Mutations in a minibinder directed at a pyridoxamine 5'-phosphate oxidase family protein

The target is a pyridoxamine 5'-phosphate oxidase family protein from Micrococcaceae, possibly a single domain of it.

Target sequence: MMNETQPARLDGARHVSEELSPERCWELLRSEETGRVGFVHHGRVMILPVHYLVRDHAIYFRTAPSGFIGEPSARLQTSFQVDHTWPDRSEGWSVLVSGPSSHVLEEETIKELWGKVMPEPWAGGERTLFIRIQADLISGRHVHLS

Starting binder sequence: MKKYRVIYFMTLPDGKIDIKVYPTTDPEAVIREILRKLREENAKGVIIVIVDEDGRVKVLKYDADGELRRQ

All structures and binding outcomes described here are computed predictions, not measurements.

The first trial mutates the binder's F to Y at position 9, and the variant ranks far lower than the starting design, which serves as the reference. F9, on the first strand, rests against target residues I110, W114 and T128, whereas the tyrosine variant has no reliably predicted binding mode. The added hydroxyl may be hard to accommodate in this largely nonpolar site.

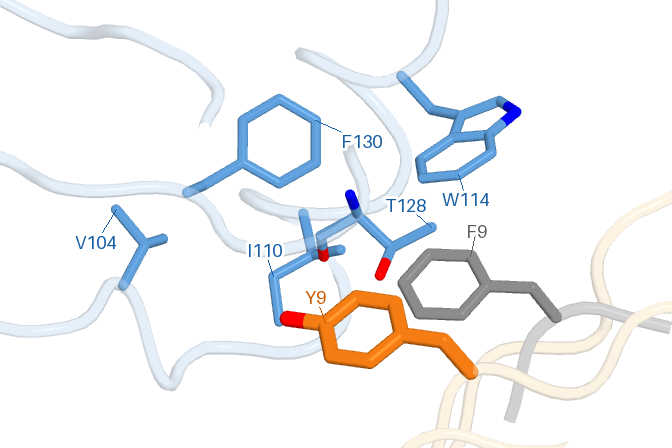
F to Y at position 9 beside target I110, W114, T128 and F130, with the old side chain in gray, the new one in orange and target residues in blue. Only one of the repeated predictions is pictured each time, with dashes for its possible hydrogen bonds; the text follows the consensus of the predictions, so the two can differ.

Trial 2 changes I to M at position 19 and is far inferior by the score. On the second strand, I19 lies against K111 and W114 of a target helix. With methionine, the complex can no longer be modelled with confidence. Both residues are hydrophobic, so the compact, branched shape of isoleucine probably matters.

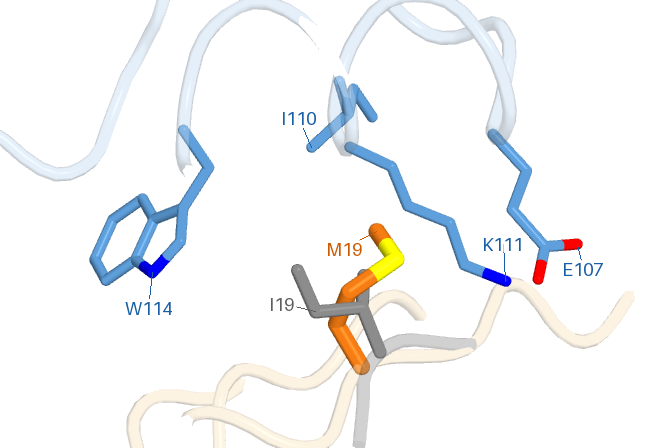
I to M at position 19, with target E107, I110, K111 and W114.

Trial 3 combines R to G at position 5 with V to P at position 57, and ranks lower. Binder position 5 loses its contact with target L105, which binder I7 now touches. Position 57, on the fourth strand, trades target P65 for G70 and L129. The backbone of binder G55 gains a hydrogen bond to target H103, but the salt bridge from binder K61 to target E126 disappears. Glycine and proline both tend to destabilize strands, so either could be responsible.

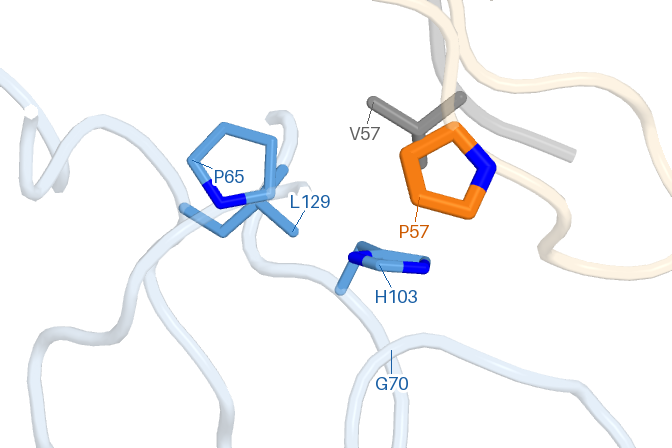
V to P at position 57, with target P65, G70, H103 and L129.

In trial 4, I to E at position 17 ranks far lower. The isoleucine, on the second strand, packs against target W114, while the glutamate variant cannot be placed on the target with confidence. A charged carboxylate is presumably a poor cover for the tryptophan ring.

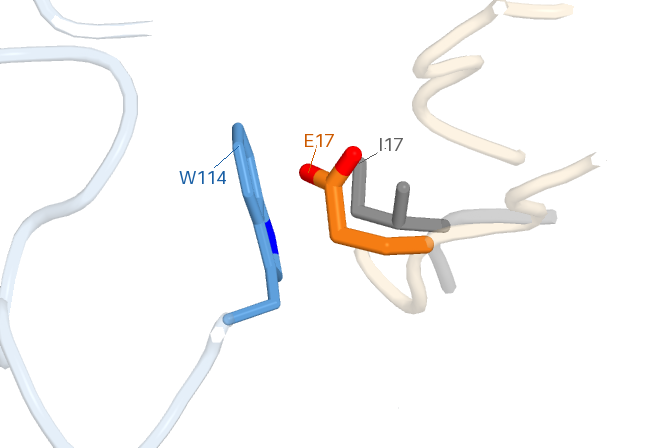
I to E at position 17, with target W114.

The mutation in trial 5, R to H at position 5, is superior by the score, and this variant becomes the reference. Both side chains touch target L105, so the contacts do not explain the gain. A compact ring may simply settle against leucine more readily than a long, charged arginine.

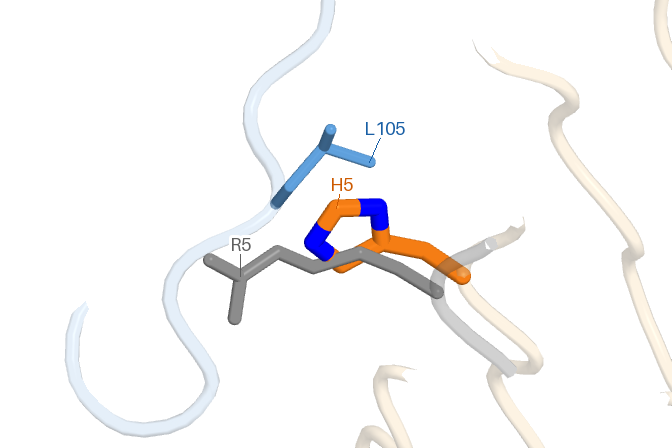
R to H at position 5, with target L105.

Trial 6 substitutes K to L at position 20 and ranks far below the new reference. K20, on the second strand, sits near the like charge of target K111, yet removing that apparent repulsion leaves no dependable model of the complex. In the starting design K20 forms a salt bridge with target E107, so its charge may be useful even though the reference lacks that bridge.

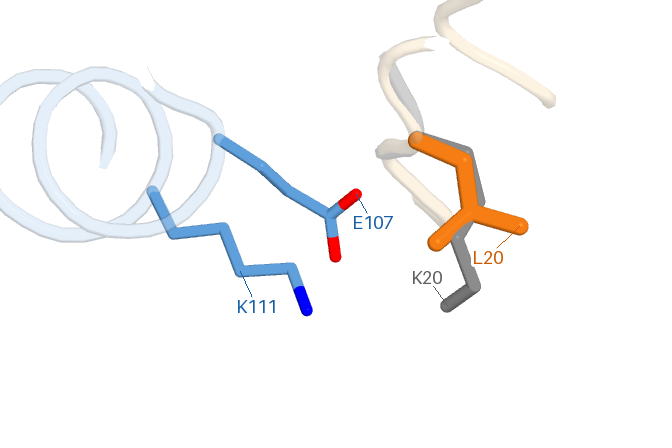
K to L at position 20, with the variant overlaid on the earlier design's pose beside target E107 and K111.

With I to V at position 19, trial 7 is inferior by the score. The shorter side chain touches target I110 instead of K111 and W114. Valine keeps the branching and, unlike methionine, retains a predicted pose, but it seems to lack the reach of isoleucine.

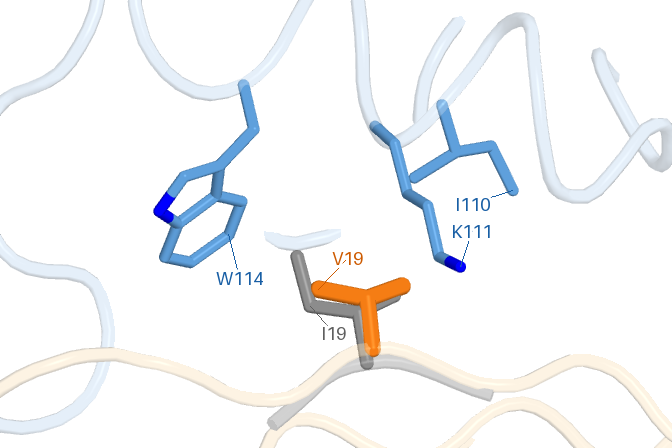
I to V at position 19, with target I110, K111 and W114.

Trial 8 pairs F to L at position 9 with K to L at position 20, and the pair ranks far lower. In the reference, F9 contacts target I110, W114, T128 and F130, and K20 lies near target K111. The variant's placement is uncertain. Because the position 20 mutation has this effect alone, the trial says little about leucine at position 9.

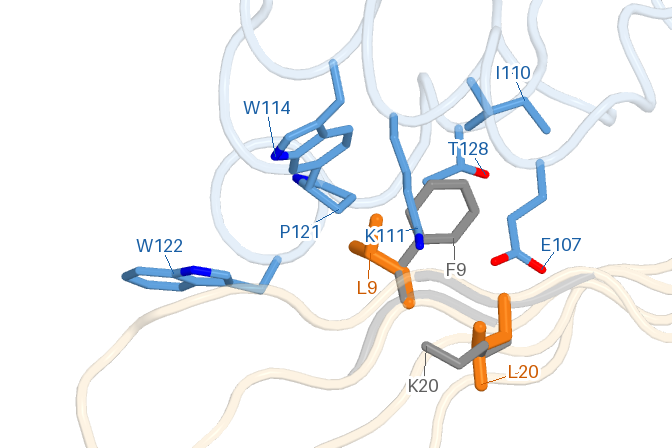
F to L at position 9 and K to L at position 20, overlaid on the earlier design's pose near target E107, I110, K111, W114 and T128.

Trial 9, R to I at position 70, ranks about level with the reference and is not carried forward. Neither side chain at this binder loop position makes a lasting contact with the target, which probably explains the indifference.

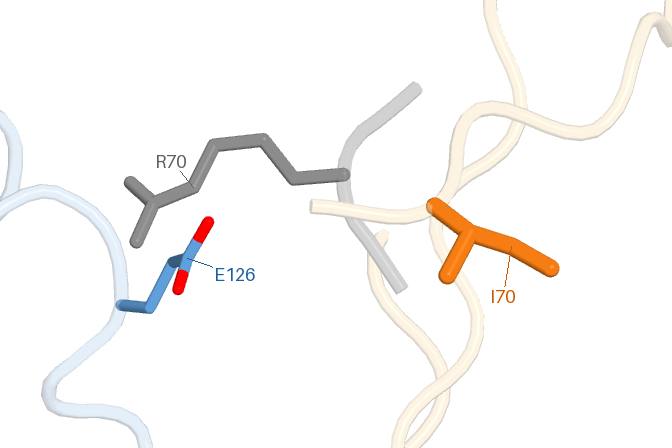
R to I at binder position 70, with target E126.

Trial 10 introduces R to W at position 56 and V to S at position 59, and it ranks higher. Both lie on the fourth strand. Where R56 has no persistent partner, W56 lays its broad ring against target E71 and P72, while S59 keeps the valine's contact with target P65. The backbone of binder G55 also gains a hydrogen bond to target R75. The tryptophan packing is a plausible source of the improvement, but neither mutation is tested alone. Both join H5 in the reference.

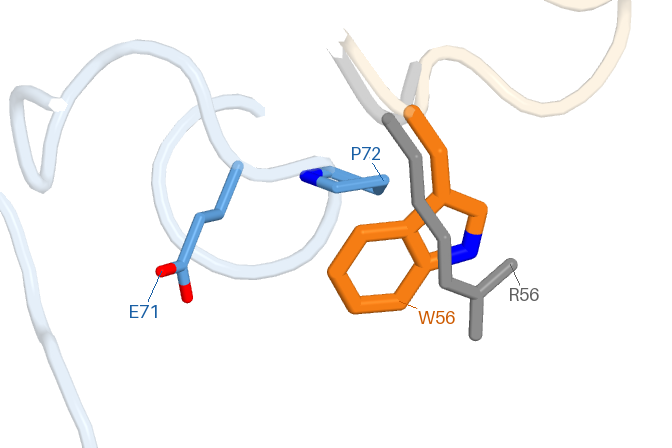
R to W at position 56, with target E71 and P72.

In trial 11, G to M at position 55 together with K to I at position 61 is far inferior by the score. In the reference, the backbone of G55 hydrogen-bonds to target R75 and H103, whereas M55 only packs against H103. Isoleucine at position 61 cannot maintain the salt bridge to target E126 and finds no stable replacement. The fourth strand thus loses polar anchors at both positions.

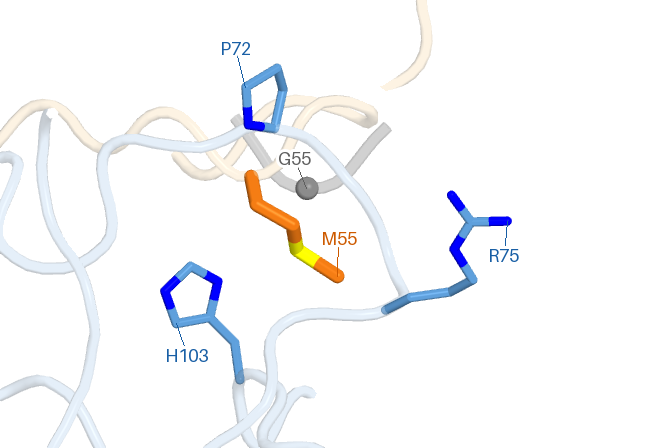
G to M at position 55, with target P72, R75 and H103.

Trial 12 makes G to M at position 55 alone, which also ranks lower, though by less. M55 packs against target R75 and H103 and keeps the backbone hydrogen bond to H103, but loses the one to R75. Glycine may allow a closer backbone approach that added packing cannot replace. The larger fall in trial 11 suggests that losing binder K61 carries a further cost.

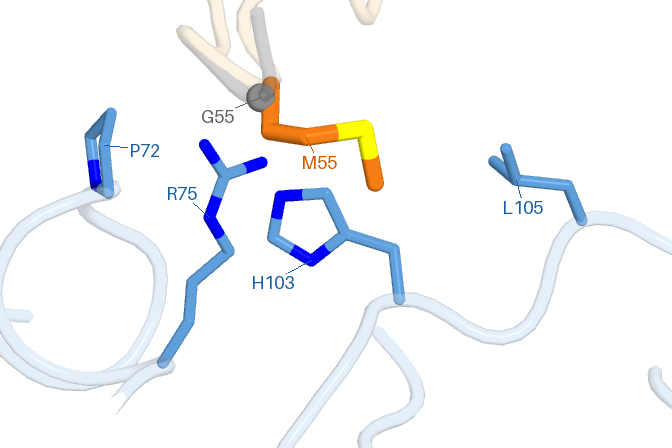
G to M at position 55 as a single mutation, with target P72, R75, H103 and L105.

For trial 13, V to W at position 51 and W to I at position 56 give a design that ranks far lower. On the third strand, W51 touches target H103 and L105 just as the valine does. I56 gives up target E71 and P72 and only grazes G70. Binder G55 loses its hydrogen bonds to target R75 and H103, a change apparently not offset by the restored salt bridge between binder K20 and target E107. Crowding at position 51, lost packing at position 56, or both may be to blame.

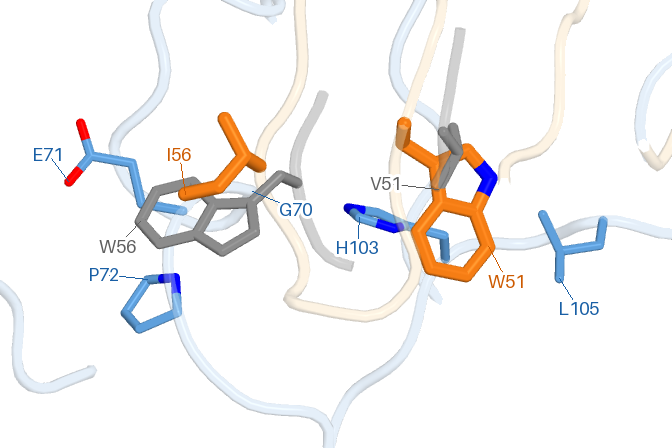
V to W at position 51 and W to I at position 56, with target G70, E71, P72, H103 and L105.

Trial 14 joins F to S at position 9 with V to Q at position 21 and is far inferior to the reference. No credible complex is predicted. Serine is too small to fill the site of F9 among target I110, W114, T128 and F130. Glutamine replaces a second-strand valine that packs against target E107 and hydrogen-bonds to it through the backbone. The two effects cannot be separated.

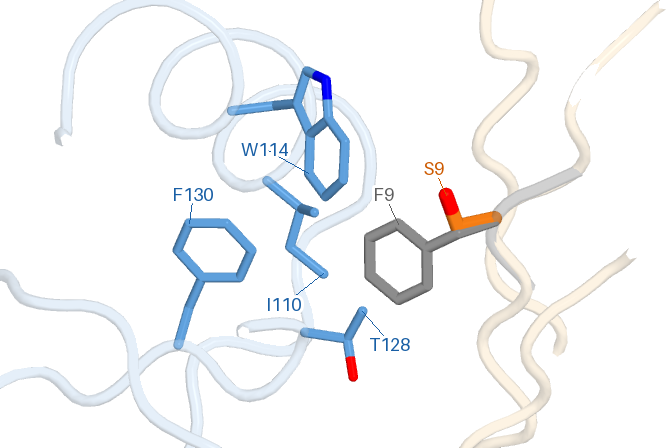
F to S at position 9, overlaid on the earlier design's pose beside target I110, W114, T128 and F130.

A more conservative mutation, V to I at position 21, ranks lower in trial 15. I21 still touches target E107 and now reaches L105, but the backbone hydrogen bond to E107 is gone. The extra bulk may push the strand out of bonding position.

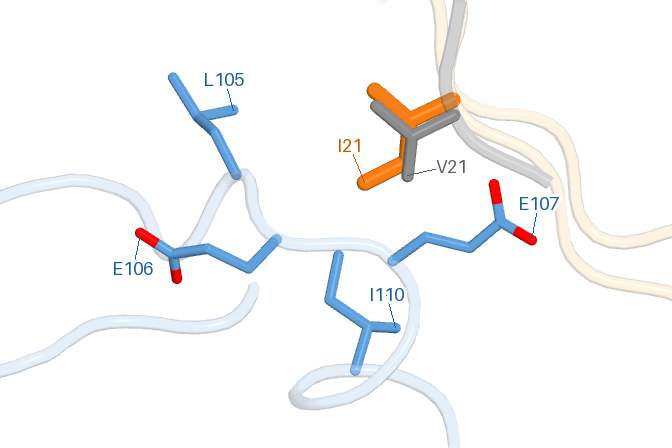
V to I at position 21, with target L105, E106, E107 and I110.

Trial 16 changes I to Y at position 17, leaves the ranking essentially unchanged and is not adopted. Tyrosine lies against target W114 as isoleucine does. Taken with the glutamate result, this suggests that the position needs a sizeable nonpolar surface but tolerates different shapes.

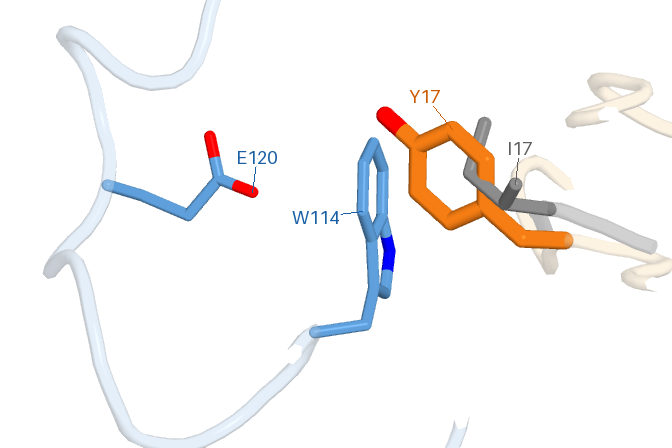
I to Y at position 17, with target W114 and E120.

The best design overall is therefore that of trial 10, carrying R to H at position 5, R to W at position 56 and V to S at position 59. It ranks far higher than the starting design, and its interface is predicted with confidence.

Final binder sequence: MKKYHVIYFMTLPDGKIDIKVYPTTDPEAVIREILRKLREENAKGVIIVIVDEDGWVKSLKYDADGELRRQ

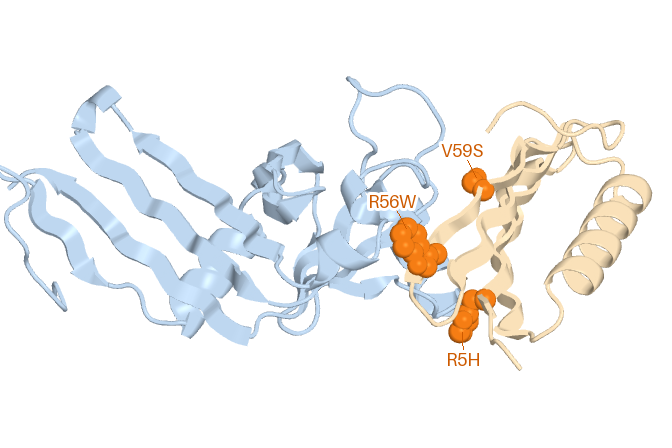
The final complex, with the target in pale blue, the binder in pale orange and side chains that differ from the start as orange spheres.

The predictions favor a binder that covers the target surface around I110 and W114 with closely fitted hydrophobic side chains: phenylalanine at position 9, isoleucine at 19, and isoleucine or tyrosine at 17, supported by binder I7. They also favor histidine over arginine at position 5 against target L105, and tryptophan at 56 over target E71 and P72, at least when paired with serine at 59. Binder I47, V51 and V57 supply further packing, although their individual requirements are not isolated.

For polar contacts, the predictions favor valine at 21 and glycine at 55, whose backbones bond to target E107 and to target R75 and H103, respectively. Lysine is preferred at 20, and probably at 61 opposite target E126. The changes to avoid are a hydroxyl on the ring at position 9, a negative charge at 17, a shorter or unbranched side chain at 19, leucine at 20, and added bulk at 21 or 55, where new packing comes at the expense of backbone hydrogen bonding.